The target was a CPXCG motif-containing cysteine-rich protein from Pseudomonadota, possibly a single domain of it: MKELTEKSISCPYCGETIEVLIDSTDLDEEYIEDCQVCCKPINFLVSESIDGEITVSVYSEDDAY

The starting binder was an antibody Fv, with heavy chain (HC) and light chain (LC) each numbered sequentially: VH: EVQLVESGGGLVQPGGSLRLSCAASGFTDNYAYMHWVRQAPGKGLEWVAEFRYVTGPTYYADSVKGRFTISADTSKNTAYLQMNSLRAEDTAVYYCARGKSNPRRPMYRGPIEYWGQGTLVTVSS VL: DIQMTQSPSSLSASVGDRVTITCRASQSIGKLLAWYQQKPGKAPKLLIYSATKLQSGVPSRFSGSRSGTDFTLTISSLQPEDFATYYCQQGFGNLRTFGQGTKVEIK

Modelled complex:
């Protein structure tokens, strides 16, 4: 049984705080979800902290190198 | 059974217009992006445009921006590509395609997963 | 504008051979790359997404890998049904870009 974790993130485009759901199966994955406010494509990177907590990093297409 | 069926291809003169349709069936949600991808005879694949049925921006390749408009009618599960100011280099097989969706994450934007059979557009005098 | 440089443009191989095809992105795209197979007269078929994830129903002889901006599709033991043209596609941001394709021919 996999649990979904709710995380708050700030959209890198519009700055709005939005709630997203993170699945443990997304660990080490990258994917795109559109911002539910401005509809722009947010890049997600799901990782694990040193404490074993699921964390998420978000960035815009303009932030990538 | 999931299906994408394109229609509306044909012969058109340069400067003319044509509207392609893509009827979708067998899908259980409408969160996915719809795409148009074209392939000129003997050439590779070229992404043209994408659109989400729900609210969202429409994206276009530079080669068609300002001339093509993608849209949809969700009540008919049909996507459209309106092509104006057609040029000889627009000659191609046009595929309708649909991205992966995730019901638990409605805003998920996945890679192209399903393709139609394609419809031929020929732009010639 | 993200360019995808795919190589080689064509290759010939025998049944049972290990085949590798590469794509290089002109900038970082993370893992947001897919591989497609297209046979003559047919629509493309998704093989690999997120650089390394095998699409449902695709044989396990297909695999994908990433090293920085270099992406590789591998067919571990080429089968007669695998001769086709293969395309990579980046899906970073709001634009999509295909590589120019690699035609795999059986000797």
């Amino acid at each position: 049984m996999k649990e979904l974790t709710e995380k708050s993130i700030s959209c890198p485009y519009c700055g709005e705080t939005i709630e997203v759901l993170i699945d443990s199966t997304d660990l080490d994955e990258e994917y795109i979800e559109d911002c539910q406010v401005c509809c722009k494509p947010i890049n997600f990177l799901v990782s694990e902290s040193i404490d074993g907590e699921i964390t998420v990093s978000v960035y815009s297409e303009d932030d990538a190198y | 059974e999931v299906q994408l069926v394109e229609s509306g291809g044909g012969l058109v003169q340069p400067g003319g217009s044509l509207r392609l349709s893509c009827a979708a069936s067998g899908f259980t949600d409408n969160y996915a992006y719809m795409h148009w991808v074209r392939q000129a005879p003997g050439k590779g694949l070229e992404w043209v445009a994408e659109f989400r049925y729900v609210t969202g921006p429409t994206y276009y390749a530079d080669s068609v921006k300002g001339r093509f408009t993608i849209s949809a009618d969700t009540s008919k599960n049909t996507a459209y590509l309106q092509m104006n100011s057609l040029r000889a280099e627009d000659t191609a097989v046009y595929y309708c395609a649909r991205g992966k969706s995730n019901p638990r994450r409605p805003m998920y934007r996945g890679p192209i997963e399903y393709w139609g059979q394609g419809t031929l557009v020929t732009v010639s005098s | 504008d993200i360019q995808m440089t795919q190589s080689p443009s064509s290759l010939s191989a025998s049944v049972g051979d290990r085949v590798t095809i590469t794509c290089r992105a002109s900038q970082s795209i993370g893992k947001l790359l897919a591989w497609y197979q297209q046979k003559p007269g047919k629509a493309p078929k998704l093989l690999i997404y997120s650089a390394t994830k095998l699409q449902s129903g695709v044989p396990s002889r297909f695999s994908g890998s990433r090293s920085g901006t270099d992406f590789t599709l591998t067919i571990s033991s080429l089968q007669p049904e695998d001769f086709a043209t293969y395309y990579c596609q980046q899906g970073f941001g709001n634009l999509r870009t295909f590589g120019q394709g690699t035609k795999v021919e059986i000797k």

The site centred on the acidic strand running from target D28 to C35. HC CDR-H3 paired its backbone with target I32 and D34, while the LC loops met target E29, E30 and the C-terminal tail. All structures and effects on binding reported here were computed, not measured. Each trial modified the best design so far, the incumbent, and was compared with it.

Trial 1 tested HC M107R. The CDR-H3 methionine shared a backbone hydrogen bond with target D34 and lay against D34 and Q36. The modelled interface deteriorated sharply, and no reliable pose emerged. Despite the acidic surroundings, this position probably suited an uncharged packing surface better than a strongly hydrated guanidinium group.

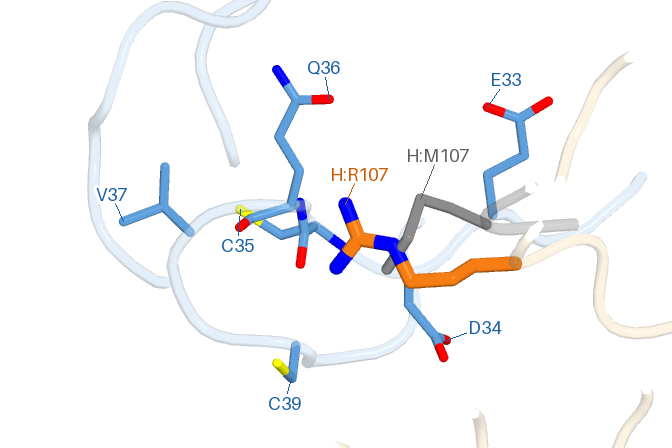
HC M107R overlaid on the earlier pose near target D34 and Q36, with the old side chain gray, the new one orange and the target blue. These views use one predicted model apiece and draw its polar contacts as dashes; the discussion ignores those that don't recur across predictions.

Trial 2 replaced the same methionine, as HC M107N, and added LC G30Y at a CDR-L1 glycine that grazed target E30. A large deterioration followed, and the complex could not be placed with confidence. The short polar asparagine may have lost packing, or the tyrosine may have crowded the loop.

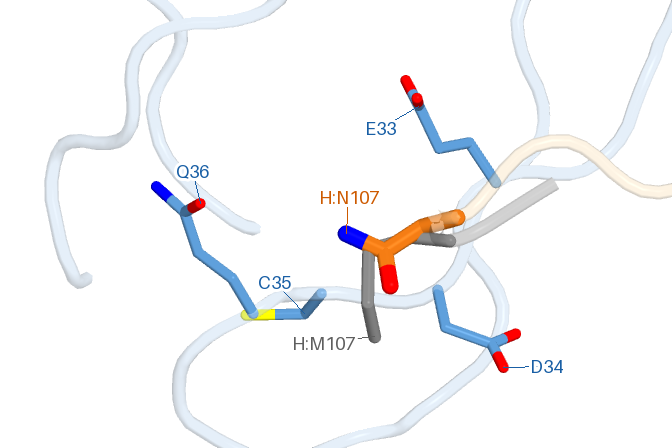
HC M107N beside target D34 and Q36.

Trial 3 combined HC R104F, where arginine rested on target L4, with LC F92L, where phenylalanine met target N43, Y59, E61 and A64. The modelled interface improved, and the variant became the incumbent. HC F104 stayed on target L4, plausibly a better nonpolar match, while the smaller LC L92 kept only target E61 and A64. Neither substitution could be credited separately.

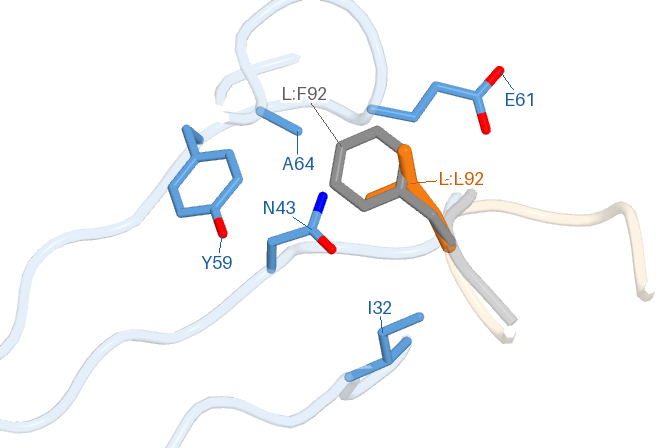
LC F92L among target N43, Y59, E61 and A64.

In trial 4, HC R109Y replaced an arginine that lay against target I32, hydrogen-bonded to it backbone to backbone, and now formed a salt bridge with target D34. The modelled interface was essentially unchanged, so the incumbent stayed. Tyrosine preserved the I32 contacts but not the salt bridge, and HC Y33 lost its hydrogen bond to target D34. New contacts, including a hydrogen bond from LC S50 to the target E30 backbone, may have compensated.

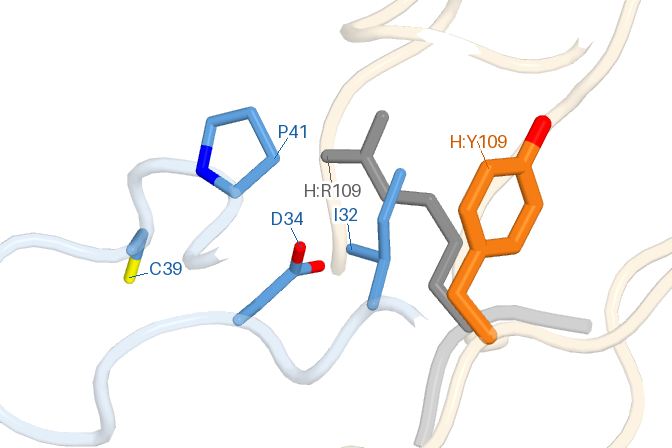
HC R109Y near target I32 and D34.

Trial 5 altered that arginine again, with HC R109K, alongside LC G30R and K31Y. The glycine brushed target E30 and Y65; the lysine lay along target E30 and hydrogen-bonded to the D28 backbone. The modelled interface deteriorated. LC R30 gained a salt bridge with target E30, but LC Y31 lost the hydrogen bond and HC K109 formed no bridge to target D34. The new ion pair apparently did not offset the losses.

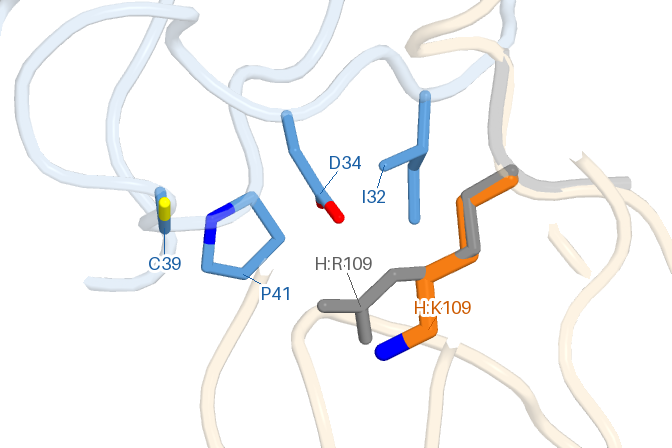
HC R109K near target I32 and D34.

Trial 6 introduced HC R52E, HC N102S and LC I29N. Only the CDR-H2 arginine had a persistent contact, a salt bridge with target D34. Here the modelled interface deteriorated greatly. None of the new residues engaged the target, and HC M107 lost target Q36, although HC Y59 gained hydrogen bonds. Placing a carboxylate near target D34 was the likeliest cause, though disturbed loops could have contributed.

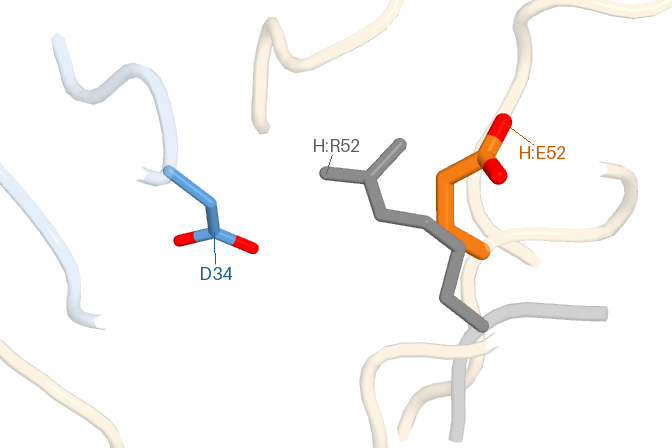
HC R52E with target D34.

Trial 7 comprised HC M107I, at the methionine against target D34 and Q36, and LC G30K and G93I. The first glycine skimmed target E30 and Y65, the second target I32, P41 and E61. The deterioration was severe, leaving no dependable pose. Side chains may not have fitted where the glycines approached the target, and branched isoleucine may have been a poor stand-in for flexible methionine.

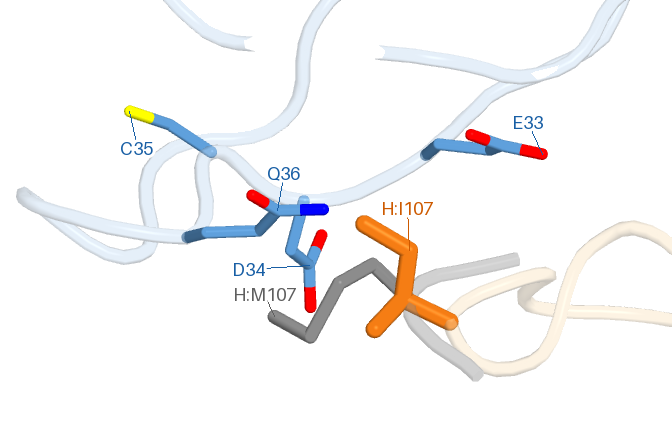
HC M107I beside target D34 and Q36.

Trial 8 made LC K31S, T52D and L92F. The lysine contacted target D28 and E30, the threonine had no lasting partner, and the leucine met target E61 and A64. Together they made the modelled interface deteriorate. Serine lost the D28 hydrogen bond and most E30 contact, phenylalanine exchanged A64 for N43, and LC S28 left target Y65. As in trial 5, losing the lysine was a plausible contributor.

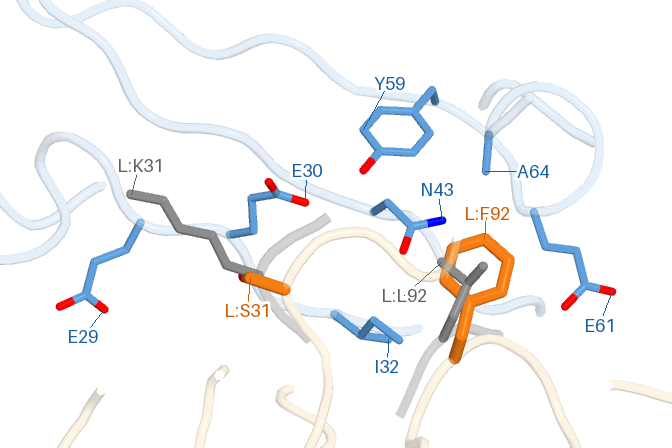
LC L92F and K31S with target E30, N43, E61 and A64.

Trial 9 joined HC G56W, at a glycine just reaching target C39, with HC R109L, at the arginine on target I32 and D34, and LC S28F, at a serine hydrogen-bonded to the target Y65 backbone. The modelled interface deteriorated markedly, with no trustworthy pose. Added bulk and lost polar contacts were both possible explanations.

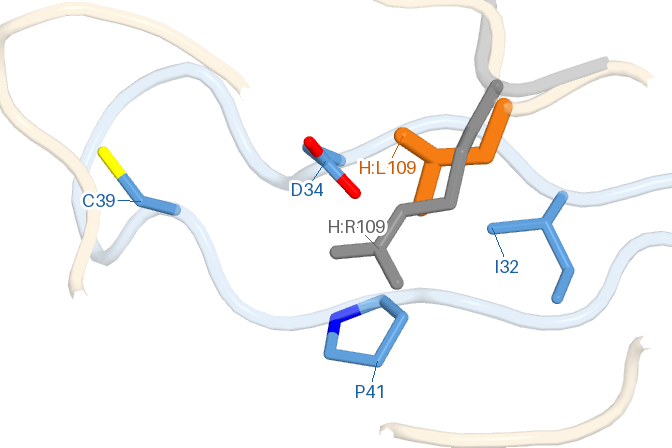
HC R109L overlaid on the earlier pose near target I32 and D34.

Trial 10 tested LC S28A alone, removing the hydroxyl from the serine that lay against target Y65 and bonded to its backbone. This improved the modelled interface and was carried forward. Alanine kept the packing without the hydrogen bond, and LC S50 gained a bond to the target E30 backbone. LC G30 now also paired with the target Y65 backbone, suggesting that a small nonpolar residue let the tail settle differently.

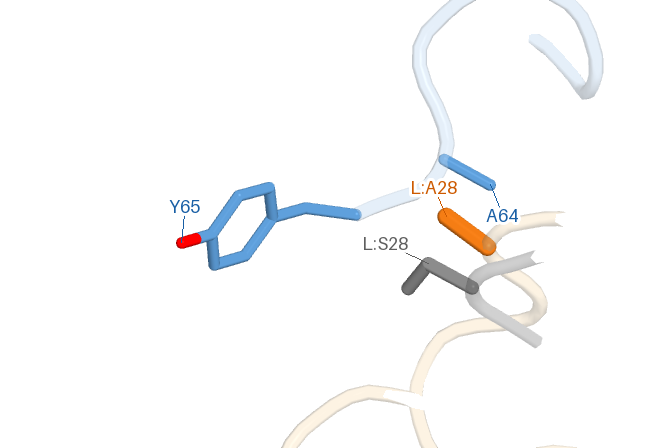
LC S28A beside target A64 and Y65.

Trial 11 paired HC R109W, at the arginine on target I32 and D34, with LC G30Y, at the glycine bonded to the target Y65 backbone. The result was a steep deterioration and an uncertain pose. Since HC 109 had accepted an aromatic ring in trial 4, suspicion fell more on LC G30Y, although tryptophan might also have been too large.

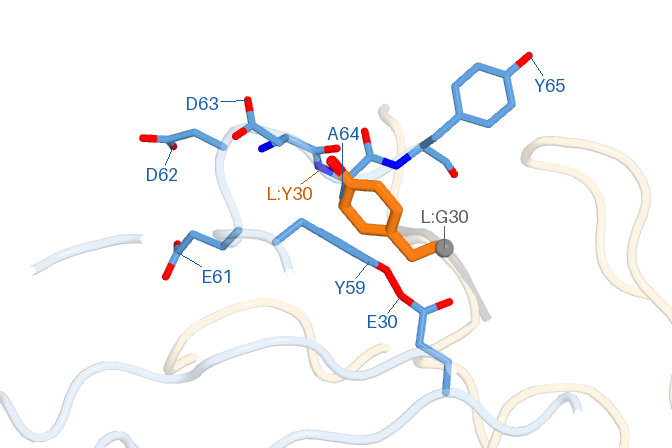
LC G30Y overlaid on the earlier pose near target E30, Y59 and Y65.

Trial 12 examined HC R105N and LC Y49S. The arginine formed salt bridges with target D26 and E33, hydrogen-bonded to Y31 and touched L21; the framework tyrosine grazed target E29. Little changed in the modelled interface, and the incumbent was retained. Asparagine contacted only target E33, with a hydrogen bond, and serine had no partner. The contacts did not explain this tolerance, though exposed salt bridges often contribute little.

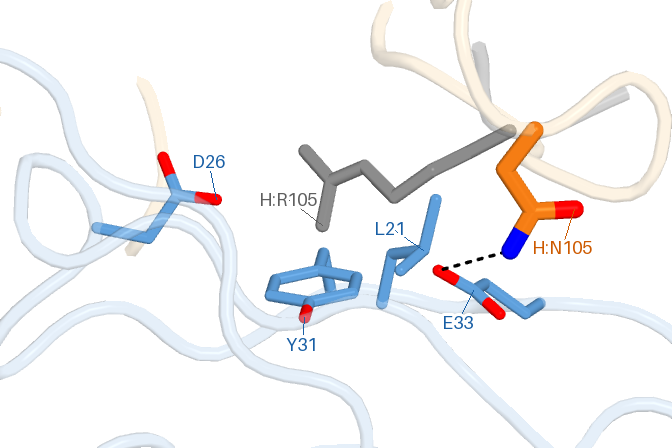
HC R105N among target L21, D26, Y31 and E33.

In trial 13, HC M107Y replaced the methionine on target D34 and Q36, and LC G30Y replaced the glycine bonded to target Y65. The modelled interface deteriorated substantially. HC Y107 reproduced the methionine's contacts. LC Y30 instead met target E30 and Y59 and lost the backbone bond, while LC A28 left target Y65 and LC L32 left target E30 and Y31, suggesting a displaced CDR-L1.

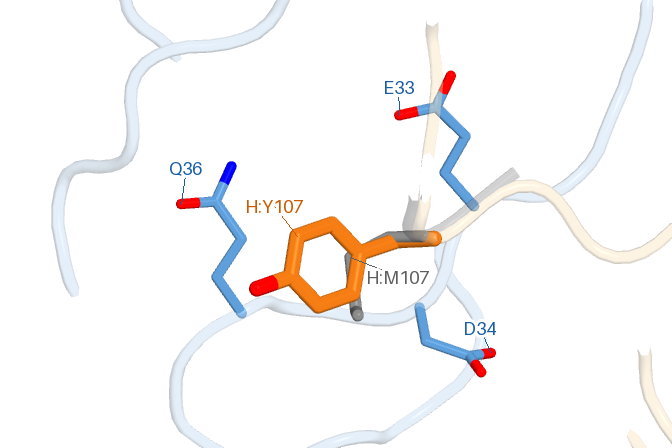
HC M107Y beside target D34 and Q36.

Trial 14 repeated HC M107Y, this time with HC Y33P, at a CDR-H1 tyrosine hydrogen-bonded to target D34. The modelled interface held level, and neither substitution was adopted. Proline lost that bond, while HC Y107 again kept the contacts with target D34 and Q36. Tyrosine thus seemed acceptable at HC 107, further implicating LC G30Y in trial 13.

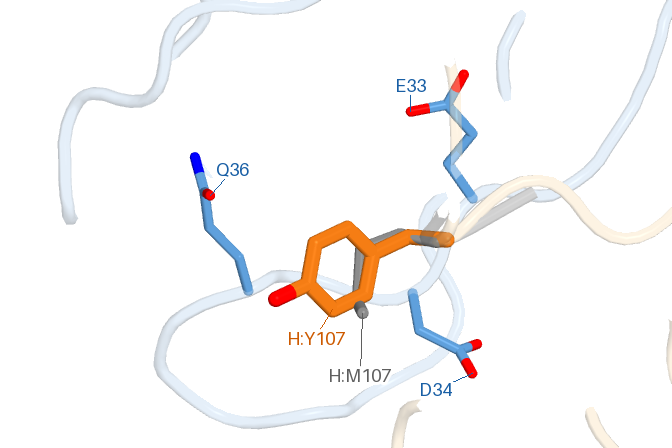
HC M107Y with target E33, D34 and Q36.

Trial 15 brought together HC P57N, at a proline lightly touching target C39, and HC E113A and LC T52D, at residues without lasting target contacts. An improvement in the modelled interface made this the incumbent. The substituted residues gained no partners, but HC R109 now packed against target D34, and LC K53 hydrogen-bonded to the target L27 backbone. The benefit was presumably indirect and could not be assigned to one substitution.

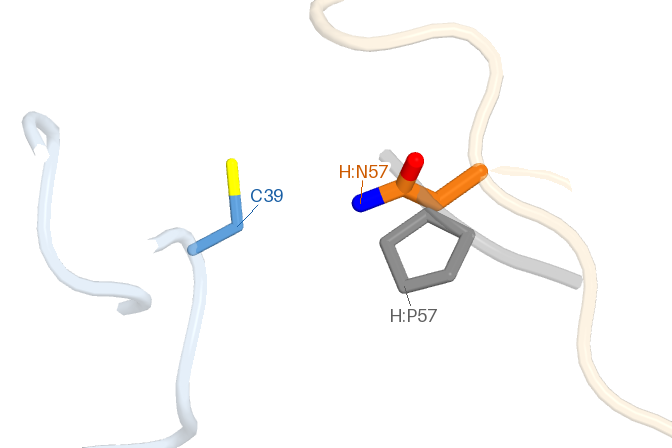
HC P57N near target C39.

Trial 16 tested HC A32G, at an alanine that did not engage the target, and LC I29L, at an isoleucine grazing target A64 and Y65. No appreciable change in the modelled interface resulted, and the incumbent stood. Glycine made no contact and leucine added only a faint one with target E30, consistent with conservative changes at the periphery.

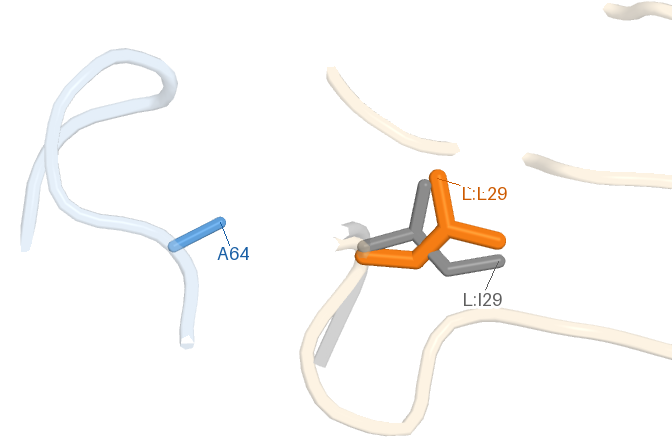
LC I29L near target A64.

The best design was therefore that of trial 15, carrying HC P57N, R104F and E113A and LC S28A, T52D and F92L. Its modelled interface was confidently predicted and greatly improved over the start.

Its sequence was: VH: EVQLVESGGGLVQPGGSLRLSCAASGFTDNYAYMHWVRQAPGKGLEWVAEFRYVTGNTYYADSVKGRFTISADTSKNTAYLQMNSLRAEDTAVYYCARGKSNPFRPMYRGPIAYWGQGTLVTVSS VL: DIQMTQSPSSLSASVGDRVTITCRASQAIGKLLAWYQQKPGKAPKLLIYSADKLQSGVPSRFSGSRSGTDFTLTISSLQPEDFATYYCQQGLGNLRTFGQGTKVEIK

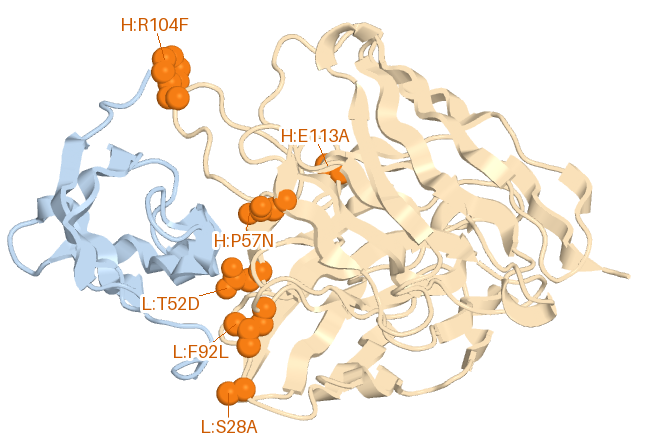
The final complex, with the target pale blue, the binder pale orange and side chains differing from the start as orange spheres.

Overall, the predictions favored a CDR-H3 whose backbone paired with target I32 and D34. HC 107 suited a sizeable uncharged side chain, methionine or apparently tyrosine, and HC 109 accepted arginine or tyrosine. Positive charge appeared useful at HC R52, facing target D34, and LC K31, facing target D28 and E30, although neither was tested alone. The HC R105 salt bridges and HC Y33 hydrogen bond seemed dispensable. At the edges, the predictions favored alanine at LC 28 against target Y65 and, as a pair, phenylalanine at HC 104 on target L4 with leucine at LC 92 on target E61 and A64. They argued against arginine at HC 107 and, less directly, against an acid at HC 52 or any large side chain in place of LC G30.